Researcher: The target is ornithine cyclodeaminase, with this sequence: MKRHATAHWSGNLADGTGSLTTQSGALSDHAYSFKARFEDESGTSGTNPEELLAAAHAGCFTMQLSHLLAENGTPATDLDTKCIVSVEPKDGGGFEITRSALTLTAVVEGIEQDDFDAIADKAKNGCPMSVALGAIDITLGTQLQ

The starting minibinder is: SSMYEERRDELSTEVITALMAGDFESAEGYLRELIPVLKILGFTEPAEDAEAILRVVEEKLAS

Co-folded model of the target and the binder:
Amino acid sequence: MKRHATAHWSGNLADGTGSLTTQSGALSDHAYSFKARFEDESGTSGTNPEELLAAAHAGCFTMQLSHLLAENGTPATDLDTKCIVSVEPKDGGGFEITRSALTLTAVVEGIEQDDFDAIADKAKNGCPMSVALGAIDITLGTQLQ
Amino acid sequence: SSMYEERRDELSTEVITALMAGDFESAEGYLRELIPVLKILGFTEPAEDAEAILRVVEEKLAS
């Protein structure tokens, strides 16, 4: 199974602008630039590669967790995941992704805390995005309600 | 655009250019000028991001 996205870009990195299109149309000529990080009051005008990665990791982890909780006989009522992806300057110039930090709030009836903790950790380690990101630090914080 | 908006635009370009070149001394200088400008403009989240970048730059200069 394959999925695709395309990017267009004009100009240099510092002053250039581009657009992103995904196969599904979730993004369609959606603007992005490096400089937008400093030039938008909230930092949220357009998108960027790191927030798209954060969305992918949050989504992948949440789907994996939902599957594992159902296999345990304790399907989730609600799963809310936040992912923060860290990007830092690197020696020799450029940037690197250093961390993906997951925070989960879950409503799961009938599950014991120890079972929930083990299943959440299994989802973090086993989801395809976590495996693909194996070179960086991945953390998980949980709150079972 | 305001004088602060023009200054932010200029400094943002210089910061990005310096970081892409690995010129952390120049990046430090430009970041220290950019952060007050972002705060004056009310750009709280961009200012916090710039401060986080400056901390990494300072660590690299100290090593």
């Amino acid at each position: 199974m394959k999925r695709h996205a395309t990017a267009h870009w004009s100009g240099n990195l510092a002053d250039g602008t581009g657009s992103l299109t995904t196969q599904s149309g979730a993004l369609s000529d959606h603007a992005y630039s490096f400089k937008a990080r400093f030039e938008d009051e909230s930092g949220t005008s357009g998108t960027n590669p790191e927030e798209l990665l954060a969305a992918a990791h949050a989504g992948c982890f949440t789907m994996q967790l939902s599957h594992l909780l159902a296999e345990n006989g304790t399907p989730a009522t609600d799963l809310d995941t936040k992912c923060i992806v860290s990007v830092e300057p690197k020696d020799g110039g450029g940037f690197e992704i250093t961390r993906s930090a997951l925070t989960l709030t879950a409503v799961v009836e009938g599950i014991e805390q120890d079972d929930f903790d083990a299943i959440a950790d299994k989802a973090k380690n086993g989801c395809p995005m976590s495996v693909a990101l194996g070179a960086i630090d991945i953390t998980l914080g949980t709150q079972l309600q | 655009s305001s004088m602060y908006e023009e200054r932010r635009d200029e400094l943002s370009t210089e910061v990005i250019t310096a970081l892409m070149a690995g010129d952390f001394e120049s990046a430090e200088g430009y970041l220290r000028e950019l952060i007050p400008v972002l705060k004056i403009l009310g750009f709280t989240e961009p200012a916090e991001d710039a401060e986080a970048i400056l901390r990494v730059v300072e660590e690299k200069l100290a090593s």

Modeller: All the structures and binding outcomes here are computed, and none is measured.

Researcher: What happens with Ala50 to Val and Ile53 to Trp in the binder's third helix?

Modeller: The pair is predicted to strengthen binding and becomes the parent sequence. Val50 settles against the target's Phe38, which alanine only grazed. Ile53 reached just that ring, whereas Trp53 spans the target's Phe34, Phe38, Pro89 and Phe95 and hydrogen bonds to its Val87 backbone. Fuller coverage of this hydrophobic patch probably helps, though the swaps share the credit.

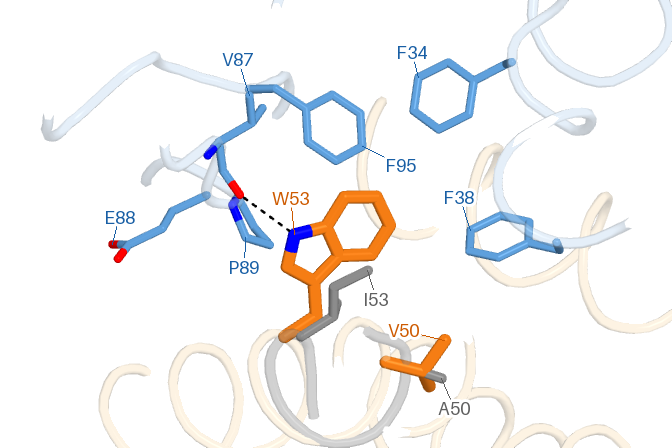
Ile53 to Trp and Ala50 to Val near target Phe34, Phe38, Val87, Pro89 and Phe95, with old side chains gray, new ones orange and target residues blue. Here and below, any dashes link polar atoms that lie close in one sampled model; a bond that most other predictions lack is treated as absent in the text.

Researcher: And Arg8 to Leu, in the first helix?

Modeller: Predicted binding is about the same, so the parent sequence stays. Arginine lay against the target's Phe38 and Glu39, while leucine touches only Phe38. The positive charge appears dispensable here.

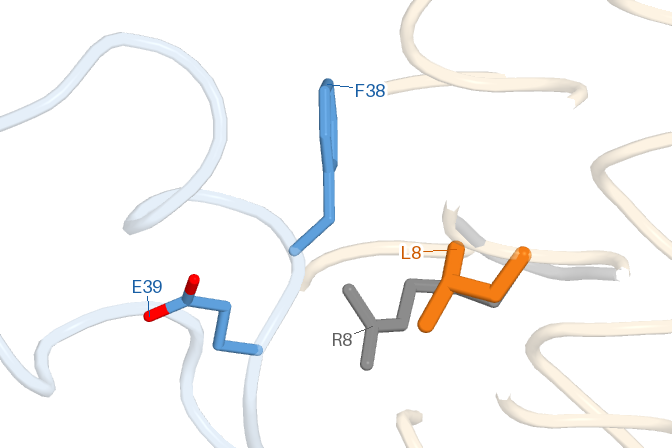
Arg8 to Leu beside target Phe38 and Glu39.

Researcher: What about Asp9 to Tyr, Ile16 to Met and Val56 to Met?

Modeller: That variant is predicted to weaken binding greatly and is dropped. Tyr9 gives up aspartate's salt bridge and backbone hydrogen bond to the target's Lys35, and binder Ser12 and Thr13 lose that lysine too. Met16 trades the target's Leu13 and Ala14 for Phe95, while Met56 keeps valine's partners. Losing the polar cluster around Lys35 is a plausible cause, though it isn't isolated.

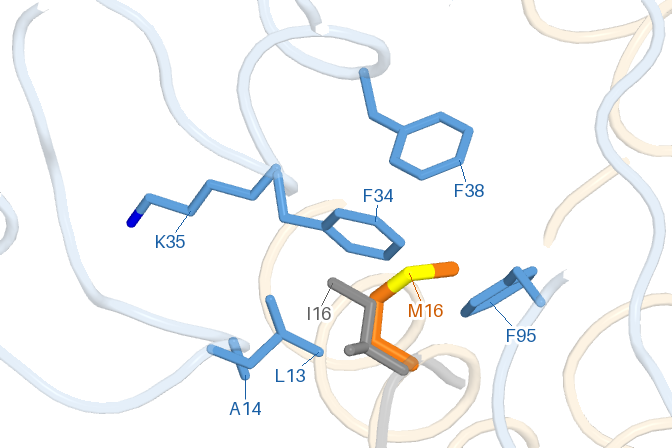
Ile16 to Met among target Leu13, Ala14, Phe34 and Phe95.

Researcher: How does Met20 to Ala fare, near the end of the first helix?

Modeller: It is predicted to strengthen binding, and the parent sequence takes it on. Methionine rested against the target's Leu13, Gly94 and Phe95; alanine has only a backbone hydrogen bond with Gly94. Lost contacts don't explain a gain, but a small side chain may let the helix sit more comfortably against that strand.

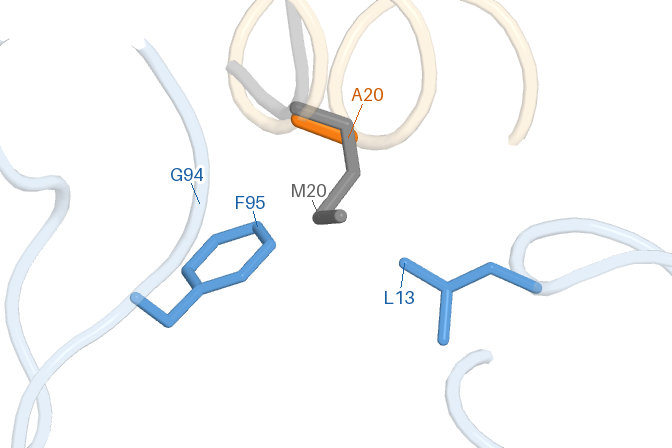
Met20 to Ala near target Leu13, Gly94 and Phe95.

Researcher: Suppose we combine Asp9 to Lys with Phe43 to Leu, in the loop before the third helix.

Modeller: Together they are predicted to weaken binding sharply, so neither is kept. Lys9 puts a positive charge where aspartate paired with the target's Lys35, and holds no steady contact. Binder Ser12 and Thr13 again let go of Lys35. Leu43 still meets the target's Glu39, Asp40 and Glu41, but misses Phe38, which phenylalanine reached. Either loss could matter.

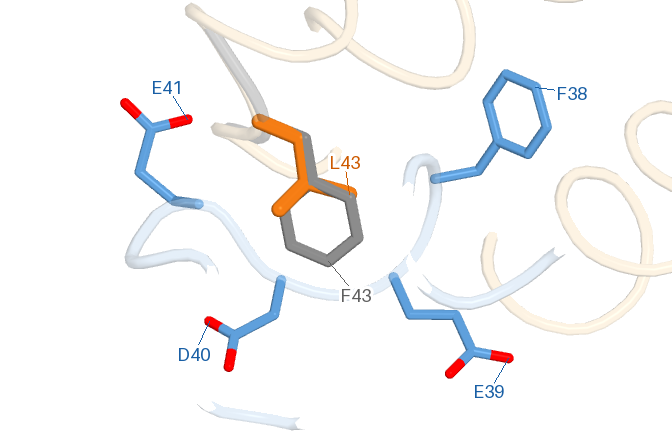
Phe43 to Leu beside target Phe38, Glu39, Asp40 and Glu41.

Researcher: What does Val50 to Pro do?

Modeller: It is predicted to weaken binding, and valine stays. Both residues touch the target's Phe38, and a few contacts even appear elsewhere. The cost may lie within the binder, since proline lacks the amide hydrogen that helical hydrogen bonding needs.

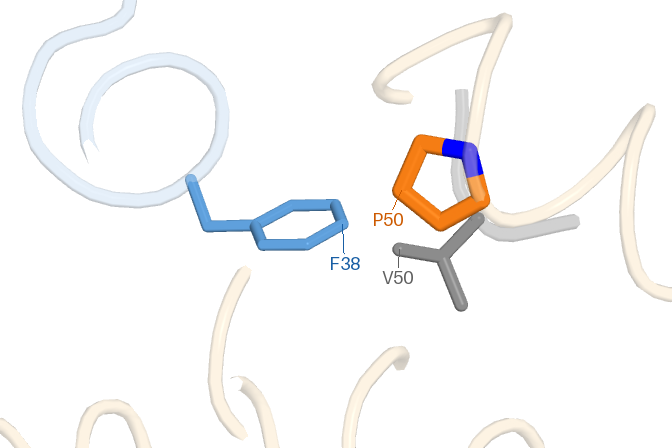
Val50 to Pro against target Phe38.

Researcher: How about Thr13 to Asn, Thr17 to Phe and Ala21 to Gln, along the first helix?

Modeller: The trio is predicted to weaken binding and is set aside. Asn13 preserves threonine's hydrogen bonds to the target's Asp15 and Lys35, but no longer packs against Asp15, and binder Asp9 loses its backbone bond to Lys35. Phe17 finds no steady partner, and Gln21, like alanine, only skims the target's Gly92 and Gly93. The added bulk seems to buy nothing.

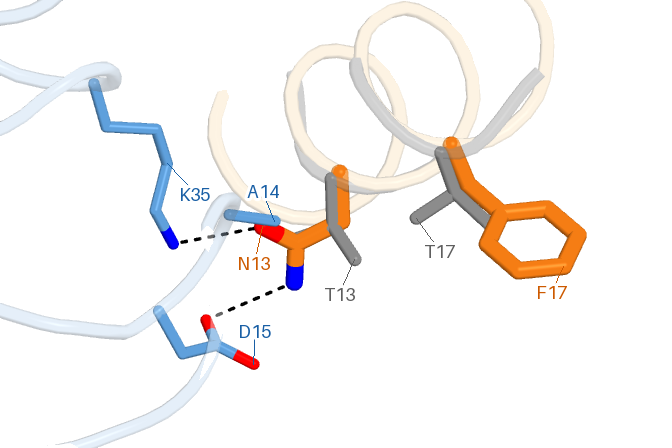
Thr13 to Asn and Thr17 to Phe near target Ala14, Asp15 and Lys35.

Researcher: And Ala20 to Phe with Glu45 to Leu?

Modeller: This variant is predicted to weaken binding, leaving the parent sequence in place. Phe20 regains methionine's old contacts with the target's Leu13, Gly94 and Phe95. Leu45, at the start of the third helix, leans on the target's Ser42, which glutamate only brushed. The result fits a preference for a small residue at 20, although Leu45 could also be responsible.

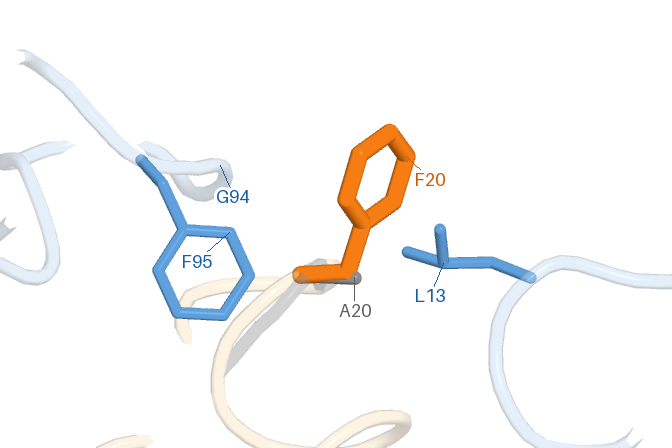
Ala20 to Phe near target Leu13, Gly94 and Phe95.

Researcher: What comes of Arg8 to Leu together with Pro36 to Glu and Glu58 to Lys?

Modeller: The combination is predicted to strengthen binding and becomes the parent sequence. Position 8 shifts from the target's Glu39 to Phe38, while binder Phe43 leaves that ring. Positions 36 and 58 have no steady target contact before or after. Leu8 alone changed little earlier, so the contacts offer no clear explanation. Removing a proline from the second helix may steady the fold.

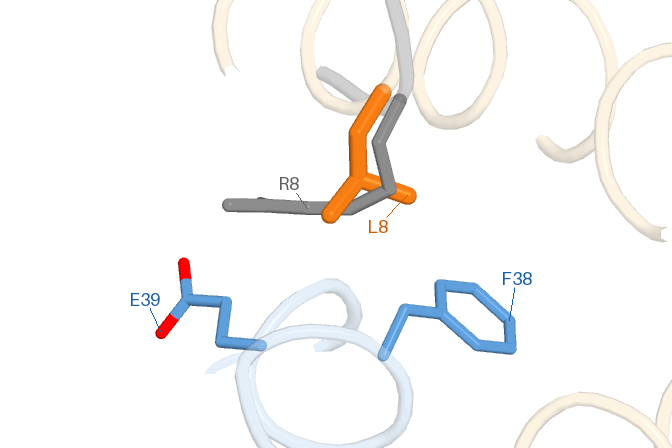
Arg8 to Leu beside target Phe38 and Glu39.

Researcher: What if Phe43 to Leu is paired with Trp53 to Ile?

Modeller: They are predicted to weaken binding substantially and are discarded. Ile53 retains only the target's Phe38, giving up Phe34, Pro89, Phe95 and the hydrogen bond to Val87. Leu43 holds the target's Glu41 but loses Glu39 and Asp40, and binder Pro46 slips off the target's Phe38 and Ser42. Isoleucine is probably too small to cover the aromatic patch.

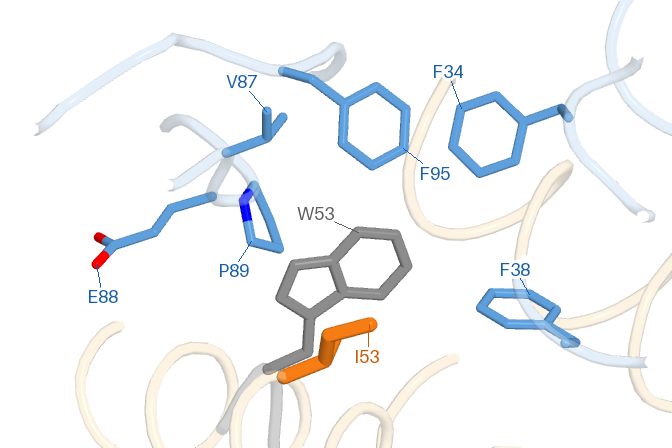
Trp53 to Ile among target Phe34, Phe38, Val87, Pro89 and Phe95.

Researcher: What about Asp9 to Trp and Ala20 to Leu?

Modeller: These swaps are predicted to weaken binding, so both are left out. Trp9 lies against the target's Asp15 and Lys35 and keeps the backbone hydrogen bond, but cannot form the salt bridge. Leu20 adds contact with the target's Leu13 and Phe95, while binder Ile16 loses Leu13 and Phe38. Bulk at 20 may displace its neighbour, though the missing charge pair is also a suspect.

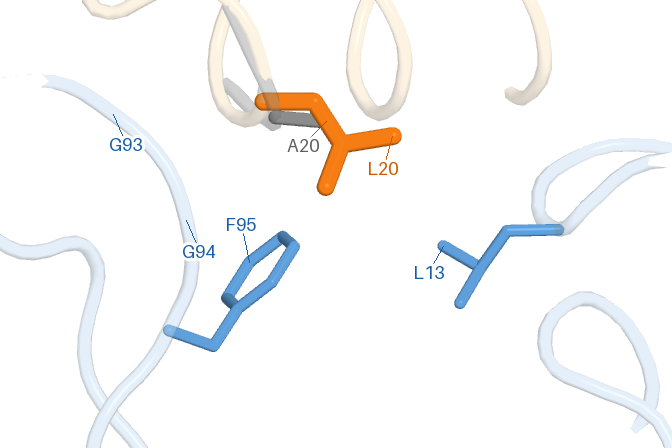
Ala20 to Leu near target Leu13, Gly94 and Phe95.

Researcher: How do Thr13 to Ile and Ala21 to Glu fare?

Modeller: They are predicted to weaken binding and aren't carried forward. Ile13 touches the target's Ala14 and Asp15 but has no hydroxyl, so threonine's hydrogen bonds to Asp15 and Lys35 vanish. Binder Asp9 also loses its backbone bond to Lys35. Glu21 stays at the fringe, which makes position 13 the likelier cause.

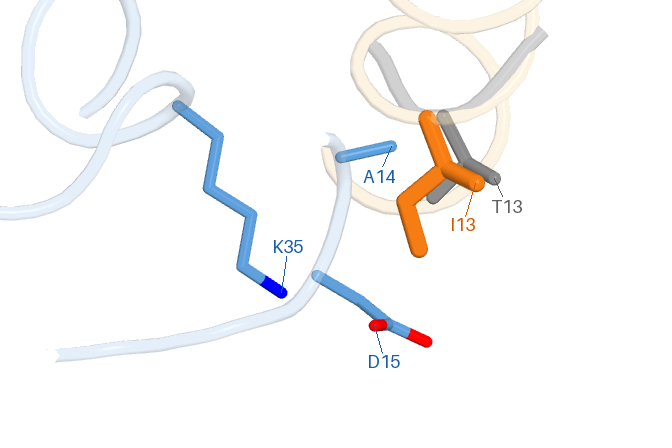
Thr13 to Ile beside target Ala14, Asp15 and Lys35.

Researcher: And Leu8 to Met with Ala21 to Pro?

Modeller: The pair is predicted to weaken binding severely, and the parent sequence stands. Met8 moves from the target's Phe38 to Glu39, and binder Glu45 and Pro46 lose the target's Ser42. Pro21 has as little contact as alanine did, but it may distort the helix end, where binder Leu19 and Ala20 bond to the target's Gly94 backbone.

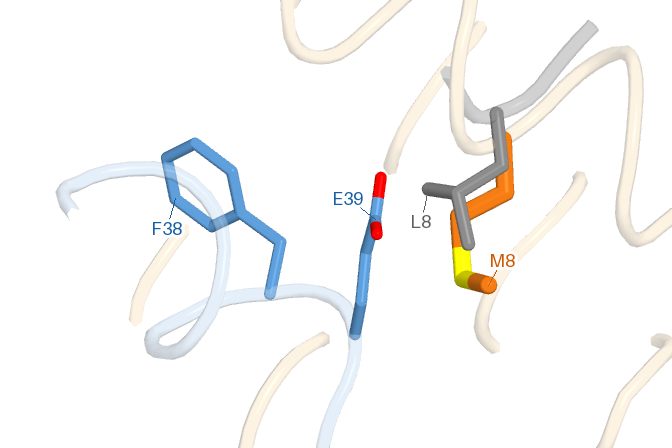
Leu8 to Met beside target Phe38 and Glu39.

Researcher: What happens with Phe24 to His, in the second helix, and Phe43 to Arg?

Modeller: That variant is predicted to weaken binding and is passed over. His24 hardly reaches the target's Asp91, where phenylalanine rested. Arg43 hydrogen bonds to the backbone of the target's Phe38 and Glu39, but loses Glu41 and forms no salt bridge despite the acidic surroundings. Binder Pro46 also leaves the target's Phe38 and Ser42. The new bonds apparently don't repay the lost packing.

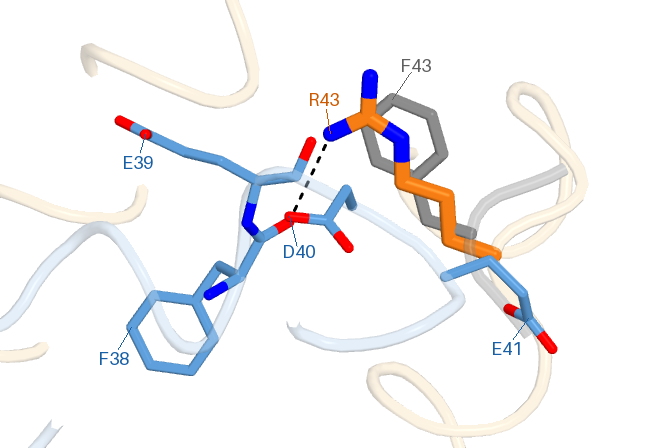
Phe43 to Arg beside target Phe38, Glu39, Asp40 and Glu41.

Researcher: What does Val56 to Arg do in the third helix?

Modeller: It leaves predicted binding essentially unchanged, so valine remains. Arginine keeps the contact with the target's Pro89 and replaces packing on Glu88 with a salt bridge. Such a pair may gain little once the costs of shedding water and fixing a flexible side chain are paid.

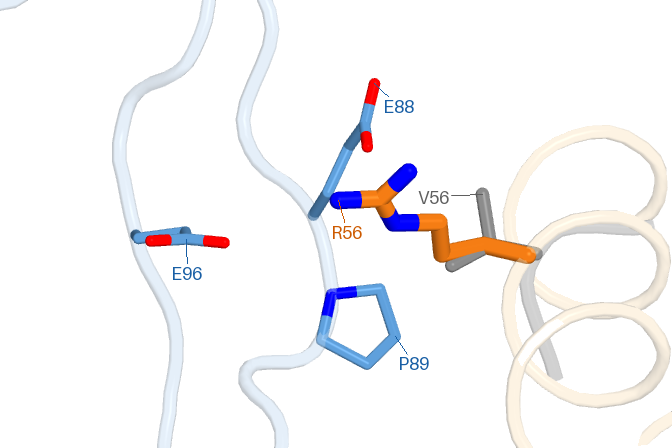
Val56 to Arg near target Glu88, Pro89 and Glu96.

Researcher: And Phe43 to Leu by itself?

Modeller: Alone, it is predicted to weaken binding, and phenylalanine stays. Leucine touches the same target residues, Glu39, Asp40 and Glu41. However, binder Glu45 and Pro46 lose the target's Ser42, and Glu45 sits near the like charge of Glu41, despite new backbone bonds there. The flat ring may position this loop better. The predicted loss was larger with Trp53 to Ile added, which supports tryptophan's importance.

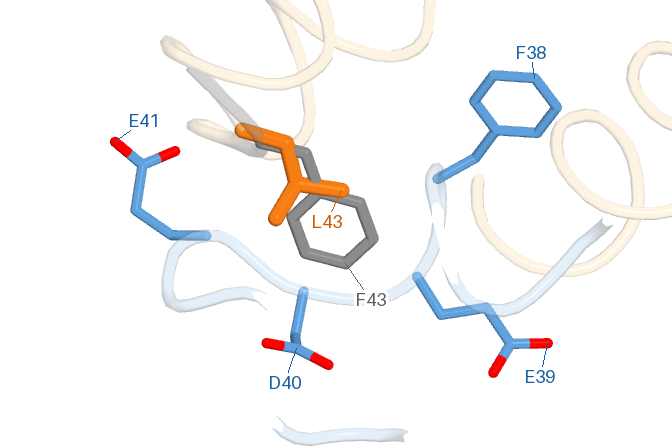
Phe43 to Leu near target Phe38, Glu39, Asp40 and Glu41.

Researcher: How about Leu8 to Glu, Ile16 to Val and Trp53 to Ile?

Modeller: The three are predicted to weaken binding greatly, and none is kept. Glu8 still touches the target's Phe38 but brings a negative charge near Glu39. The shorter Val16 loses Phe38, and Ile53 abandons tryptophan's network, merely brushing the target's Pro89. Thinner hydrophobic packing and charge repulsion probably compound each other.

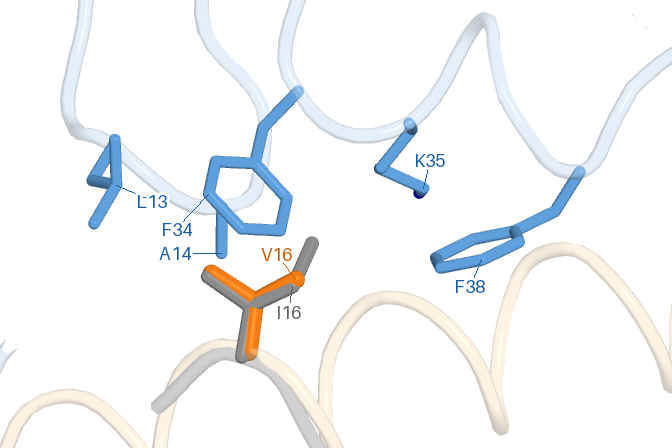
Ile16 to Val among target Leu13, Ala14, Phe34 and Phe38.

Researcher: What about Ile16 to Lys, Phe24 to Arg and Gly42 to Leu?

Modeller: This variant is predicted to weaken binding drastically and is dropped. It has no reliable modelled placement, so its contacts are unknown. Lysine would put a charge where isoleucine nestled among the target's Leu13, Ala14, Phe34 and Phe38. Arg24 removes the ring that met the target's Asp91, and Leu42 may strain a loop that relied on glycine's flexibility.

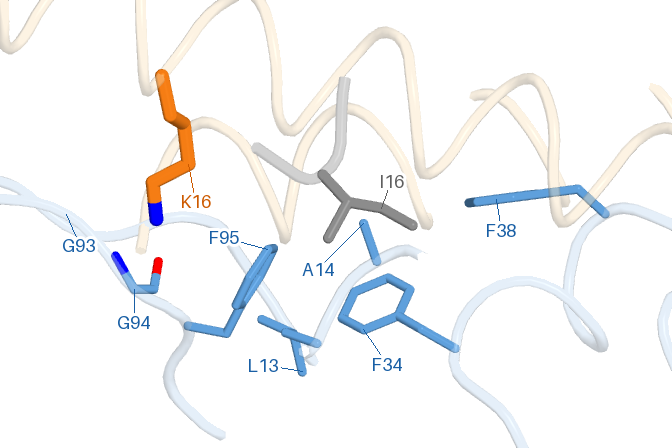
Ile16 to Lys, laid onto the parent sequence's pose, near target Leu13, Ala14, Phe34 and Phe38.

Researcher: Which design comes out best overall?

Modeller: The one carrying Arg8 to Leu, Met20 to Ala, Pro36 to Glu, Ala50 to Val, Ile53 to Trp and Glu58 to Lys. It is predicted to bind far more strongly than the start, with a confidently modelled interface. Its sequence is: SSMYEERLDELSTEVITALAAGDFESAEGYLRELIEVLKILGFTEPAEDVEAWLRVVKEKLAS

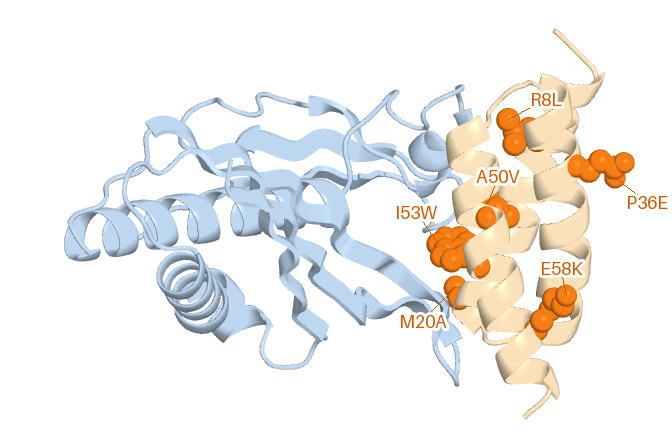
The final complex, with the target pale blue, the binder pale orange and side chains that differ from the start as orange spheres.

Researcher: So what does this target want from a binder?

Modeller: The predictions favor hydrophobic coverage of the target's Phe34, Phe38, Pro89 and Phe95. The binder supplies a large aromatic in Trp53, surrounded by aliphatic Leu8, Ile16, Leu19 and Val50, with Pro46 also on Phe38. Beside that patch, they favor an acid at binder position 9 and a hydrogen-bonding threonine at 13, engaging the target's Lys35 and Asp15, though those positions were only changed alongside others.

They also favor small alanine at binder position 20, next to the target's Gly94, and phenylalanine at 43, against its acidic stretch from Glu39 to Glu41. At the other edge, binder Phe24 and Lys60 meet the target's Asp91, and position 56 accepts valine or arginine.

The predictions argue against shrinking Trp53, enlarging Ala20, putting charge into the hydrophobic patch, breaking the Lys35 salt bridge or introducing proline at 21 or 50. Extra contacts alone are a poor guide to predicted strength.